# A nanobody against a Streptomyces DUF4873 domain-containing protein

Target sequence: MSQLPTPPVPAPSEPHDEGYTGPATLVVRAAGDSTAEFTVEAVLRGHFQPIDGRYHWYGRLAAHPELSELLAGKRTPAVLYTPEGEARGDLSDPDPWNRYRIDGTSRPPFRLQQALNTD

Starting nanobody: AVQLQASGGGFVQPGGSLRLSCAASGFTSSILRMGWFRQAPGKEREFVSAITLFVGKPYYADSVKGRFTISRDNSKNTVYLQMNSLRAEDTATYYCAAEVLDDSPELKFDYWGQGTQVTVSS

The two are predicted to dock like this:
């Protein structure tokens, strides 16, 4: 019986990267307009995109068997709640470890660090 | 039918307290947040407070922080607004509103109840 490789550990962030790593509550729209709630571990990053003038945030959620069964690989609307904020995004593109991508173009579900312009 | 039923308004002297409640019924989509807006005569409707039903995170307008407390009843799709240290400028019709998870790419309050009058007068 083969073993799956350990998922890669993300490289250390740059000192001023915006993001969040930790627990989150995920609320997912299911069939028939119902919702399901999951506690997940999230690794999130983001950046402001000058070309379209919007903030883009994205990342991965740790594998969750019941979530994976519900999503069945389909792009699915969700809301992600962290201790630092919340945002509407979409779940998609599970990786080989069944970690779903989540992404959005809005104020992110984490605190933004404001740069001080002293010079 | 979808309903947001607000109650608890009334007359109170400055410095007094009132507690509003809003019960949601008939929703087919899950409610994400419920909250309160108010409108005084001659003014635009303004945000007062909201709470997320799944995680219980409250939000307050600056004008009411420290005086108003929003809470939820997890089993009833009901929210409460405890209003303390009321001032004349809090006089308004208070409207309950709800935000649901649907196909819209943005979170917004799409459902509105009838108002309940709050009057703060000496």

The site lies mostly on the target's strands. It combines nonpolar and aromatic side chains (V27, V79, Y81) with polar and charged ones (R29, T35, E86, R88), and includes a loop at P83 and E84.

Below, target residues are always labelled as such, and all others belong to the nanobody, which is numbered sequentially along its chain. All structures and changes in binding come from computation, not experiment. Each mutant is built from, and compared with, the working design, meaning the best one so far.

## CDR1 and the target's D33 and T35

What does T28R, in CDR1, do to binding?

Prediction: The modelled interaction stays about the same. Threonine and arginine both only graze target D33, so the added positive charge finds no salt bridge. T28 is kept.

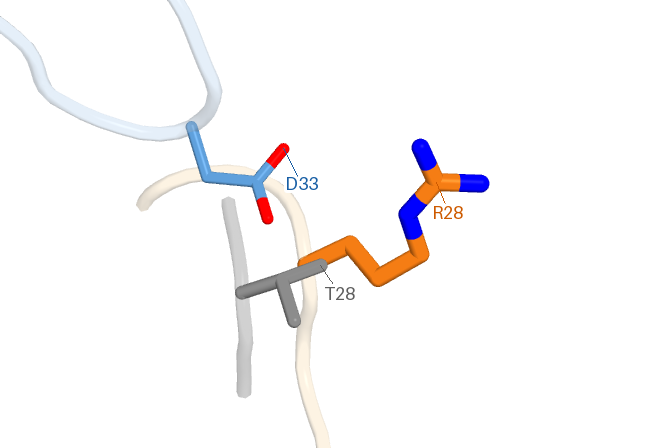
T28R beside target D33, with the old side chain in gray, the new one in orange and the target in blue. These views use one predicted model apiece and draw its polar contacts as dashes; the discussion ignores those that don't recur across predictions.

How does S30K, further along CDR1, fare?

Prediction: It weakens the modelled interaction. S30 rests against target T35 and hydrogen-bonds to it, a close fit that may not suit a long lysine. The mutant cannot be placed reliably on the target, so its contacts are unknown.

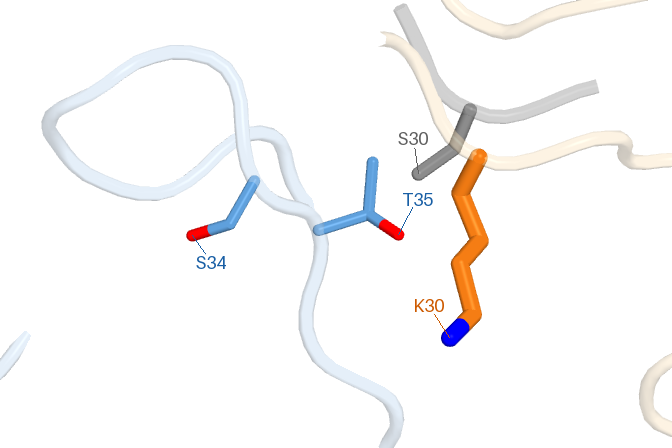
S30K with target S34 and T35.

## CDR1 and CDR3 at the charged residues

What follows from S104N in CDR3?

Prediction: The modelled interaction gets weaker. S104 has a backbone hydrogen bond with target R88, while the mutant has no dependable bound structure. Asparagine could in principle make the same bond, so the contacts leave the loss unexplained.

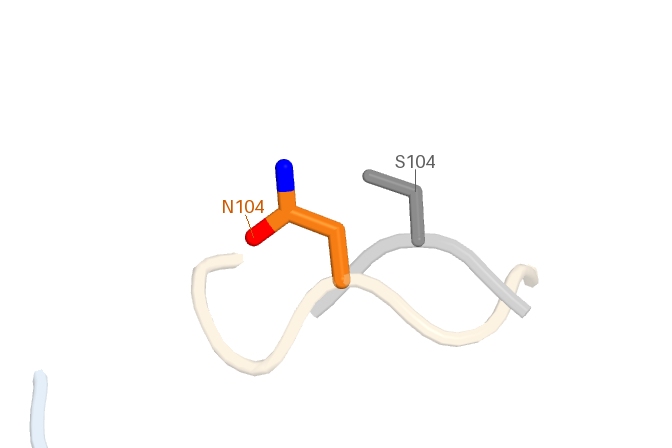
S104N, with no target residue near enough to be drawn.

What is the effect of R33S in CDR1?

Prediction: Computed binding weakens. R33 forms a salt bridge with target E86, which a short, neutral serine cannot replace. That loss is the likely cause, although the mutant's placement is uncertain.

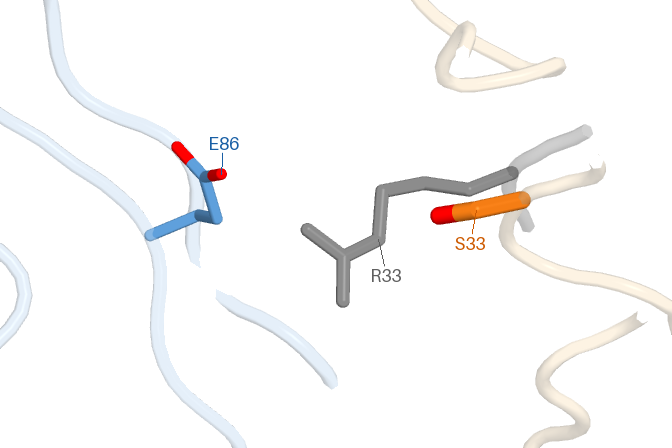
R33S with target E86.

Does P105R, in CDR3, change the interaction?

Prediction: Yes, the modelled interaction is weaker. P105 only brushes target R88, and no trustworthy arrangement emerges for the mutant. A large side chain may be hard to accommodate here, especially one with the same charge as target R88.

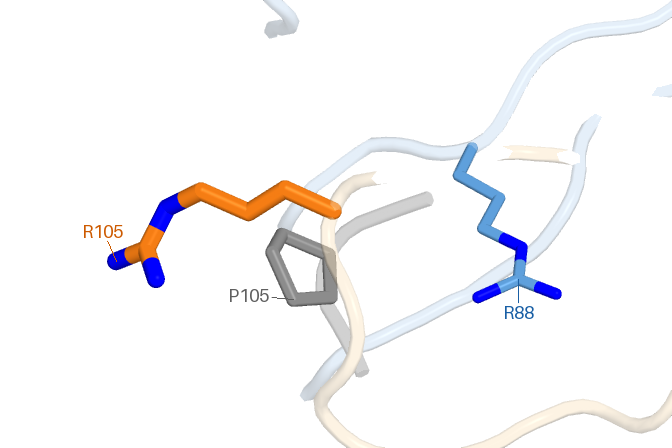
P105R with target R88.

What about D102R, in the same loop?

Prediction: This mutant is expected to bind more weakly. D102 sits at the fringe of target R29 and R88, so an arginine there plausibly meets repulsion. The mutant's structure is too uncertain to confirm this.

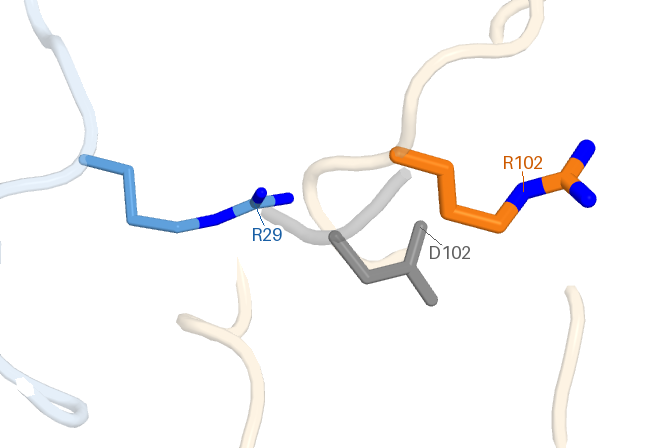
D102R with target R29.

How does the neighbouring mutation D103K compare with the working design?

Prediction: The modelled interaction loses strength. D103 makes a salt bridge with target R29, and lysine would turn that attraction into a meeting of like charges. No reliable complex is obtained.

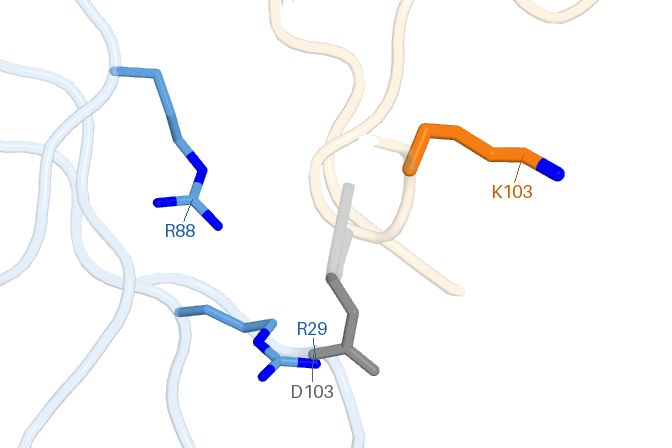
D103K laid onto the working design's pose, with target R29 and R88.

And if the mutation is D103L?

Prediction: Modelled binding is again weaker, with the mutant's position unresolved. Leucine is uncharged, so repulsion cannot account for both results. What the two mutants share is the loss of the acid that pairs with target R29, which suggests that this salt bridge matters.

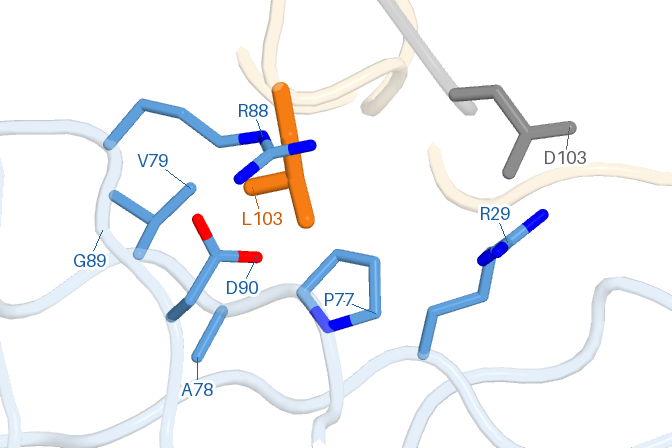
D103L laid onto the working design's pose, with target residues including R29, V79 and R88.

## CDR1 and CDR2, from the target's T35 to E86

What happens when S30Y in CDR1 is combined with F54S in CDR2?

Prediction: Together they weaken the modelled interaction. Beforehand, S30 hydrogen-bonds to target T35, and F54 lies against target V27 and E37. The mutant's contacts cannot be assigned. Crowding at position 30 or loss of the ring at 54 could be responsible, but the pair does not separate them. The starting nanobody remains the working design.

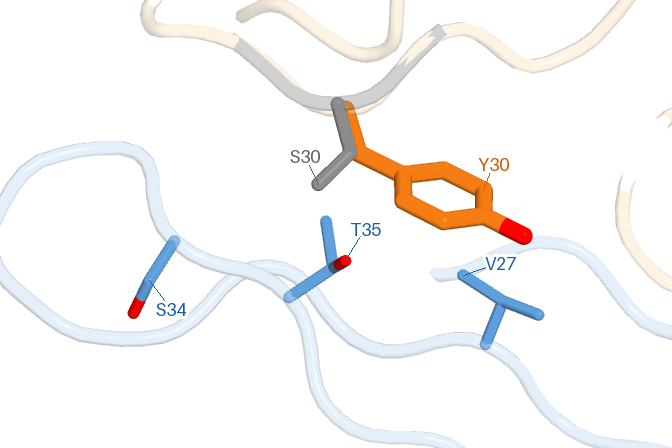
S30Y laid onto the working design's pose, with target V27, S34 and T35.

What does K57R, in CDR2, do?

Prediction: The modelled interaction becomes much stronger. K57 merely skims target E84, G85 and E86. R57 forms a salt bridge with target E86, lies against target G85 and hydrogen-bonds to the backbone of target T82, P83 and G85. Since the charge is unchanged, the gain probably comes from arginine's flat guanidinium group, which can donate hydrogen bonds across a wider span of backbone. Nearby, F54 trades its contact with target E37 for one with target Y81. K57R is carried forward.

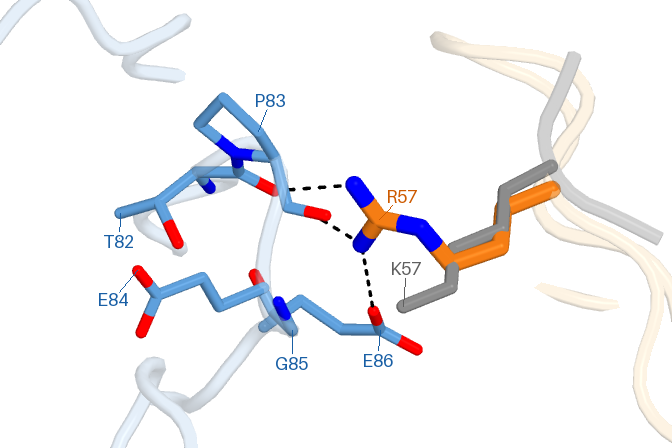
K57R with the target stretch from T82 to E86.

With R57 in place, how does R33K in CDR1 fare?

Prediction: It strengthens the modelled interaction. In this working design R33 hardly reaches target E86, whereas K33 makes a salt bridge with it. Taken with R33S, this suggests that a positive charge is useful here, and that lysine fits better once R57 engages the same glutamate. R33K joins the working design.

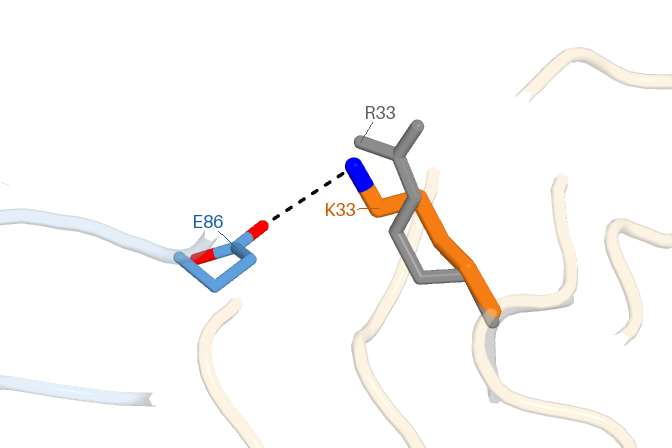
R33K with target E86.

## CDR3 and CDR2 across the strands

What is the result of P105W in CDR3?

Prediction: Computed binding is far weaker. Proline makes only glancing contact with target R88, and the tryptophan mutant settles into no convincing complex. As with arginine, bulk may be the difficulty.

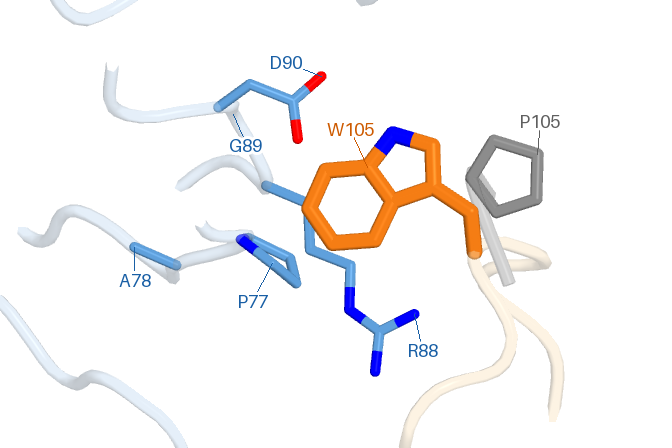
P105W with target P77, A78, R88, G89 and D90.

How does the interface respond to L107Q, also in CDR3?

Prediction: The modelled interaction weakens, so L107 stays. Both side chains lie against target R88. The mutant even gains links to that arginine: salt bridges from E99 and D102, and a backbone hydrogen bond involving V100. These contacts do not explain the result, and they show that extra polar links need not improve predicted binding.

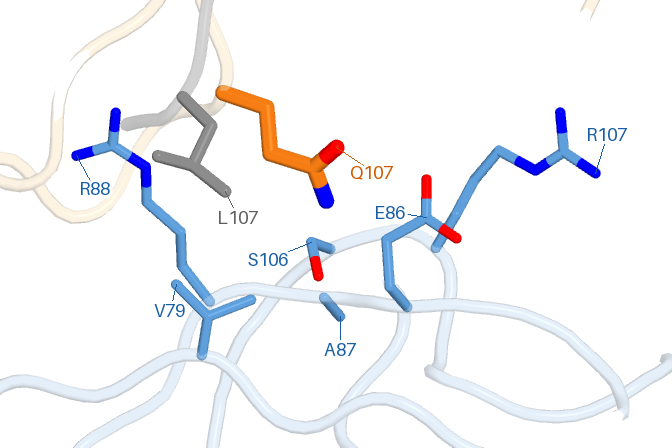
L107Q with target residues including V79, E86, A87 and R88.

What difference does V55L make in CDR2?

Prediction: The modelled interaction is much weaker, and V55 is retained. Valine and leucine both sit against target Y81, and L101 gains a contact with target V27, so the contacts offer no clear cause. The compact, β-branched valine may simply suit the space or the loop's shape better.

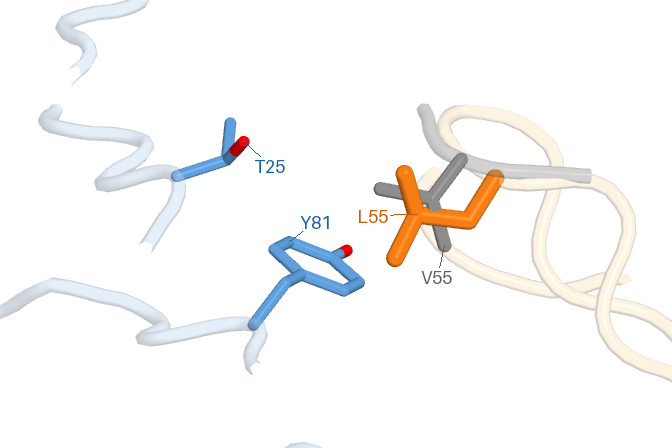
V55L with target T25 and Y81.

What do L101F and D102T do together in CDR3?

Prediction: The pair makes the modelled interaction stronger. L101 leans on target R29, whereas F101 spreads over target V27, V28, R29, T35, P77, A78 and V79 and has a backbone hydrogen bond with target R29. T102, like the aspartate before it, stays at the margin of target R29 and R88. Elsewhere, V55 picks up contact with target T25.

An aromatic ring covering a largely nonpolar patch is a plausible explanation, but neither mutation is tested alone, so the credit belongs to the pair. Both are carried forward.

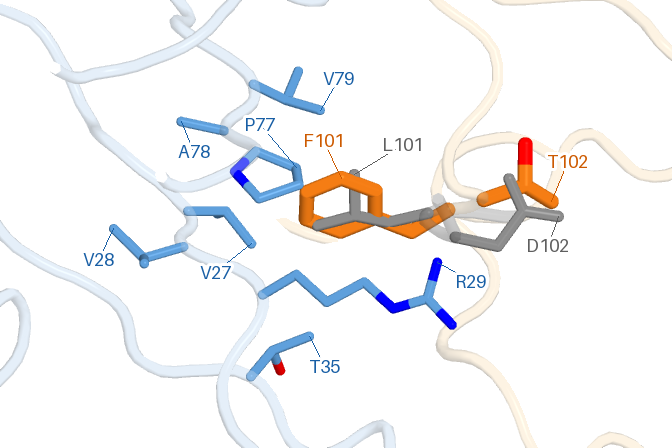
L101F and D102T with target residues including V27, R29, T35, P77 and V79.

How does P105N fare in this version of CDR3?

Prediction: Modelled binding is essentially unchanged, and P105 is kept. Proline lightly touches target R88 and T105, and asparagine is similarly peripheral to target R88 and D90. Proline itself therefore seems dispensable. Size may be what sets arginine and tryptophan apart, although each mutation is made in a different working design.

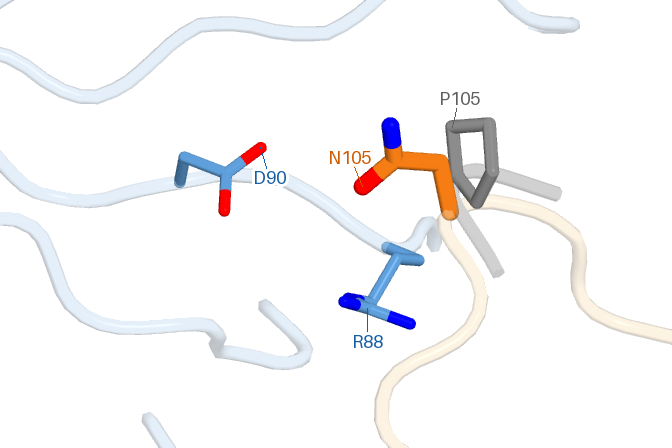
P105N with target R88 and D90.

## The whole interface

The best design carries R33K, K57R, L101F and D102T. Its complex is modelled with confidence, and it is predicted to bind far more strongly than the starting nanobody.

Final sequence: AVQLQASGGGFVQPGGSLRLSCAASGFTSSILKMGWFRQAPGKEREFVSAITLFVGRPYYADSVKGRFTISRDNSKNTVYLQMNSLRAEDTATYYCAAEVFTDSPELKFDYWGQGTQVTVSS

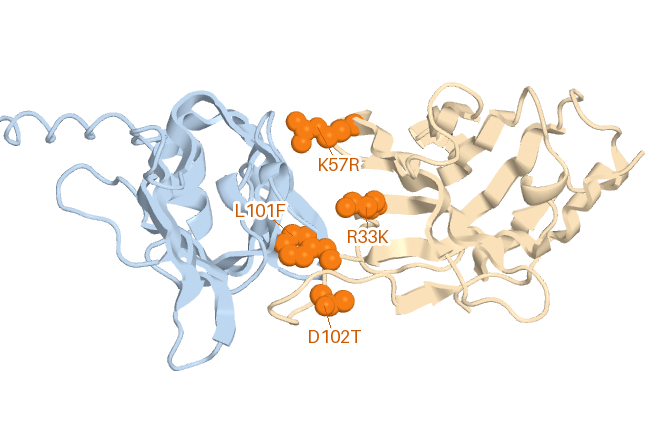
The final complex, with the target in pale blue, the nanobody in pale orange and the side chains that differ from the start as orange spheres.

The predictions favor positive charges and hydrogen-bond donors around target E86: lysine at 33, tyrosine at 59 and especially arginine at 57, which also reaches the backbone of the adjoining target loop. At the target's basic patch, they favor an acid at 103 to pair with target R29, with S104 and L107 against target R88.

Over the nonpolar surface, the preferred design has an aromatic F101, tested only alongside T102. F54 covers target V27 and Y81, and a compact V55 meets target T25 and Y81. A small S30 hydrogen-bonds to target T35. L32 and T52 contact target V79 and Y81 respectively, though, like Y59, they are never varied.

The predictions argue against removing the charge at 33 or 103, adding positive charge at 102, and placing large side chains at 30 or 105. They also disfavor the seemingly modest changes to leucine at 55, asparagine at 104 and glutamine at 107.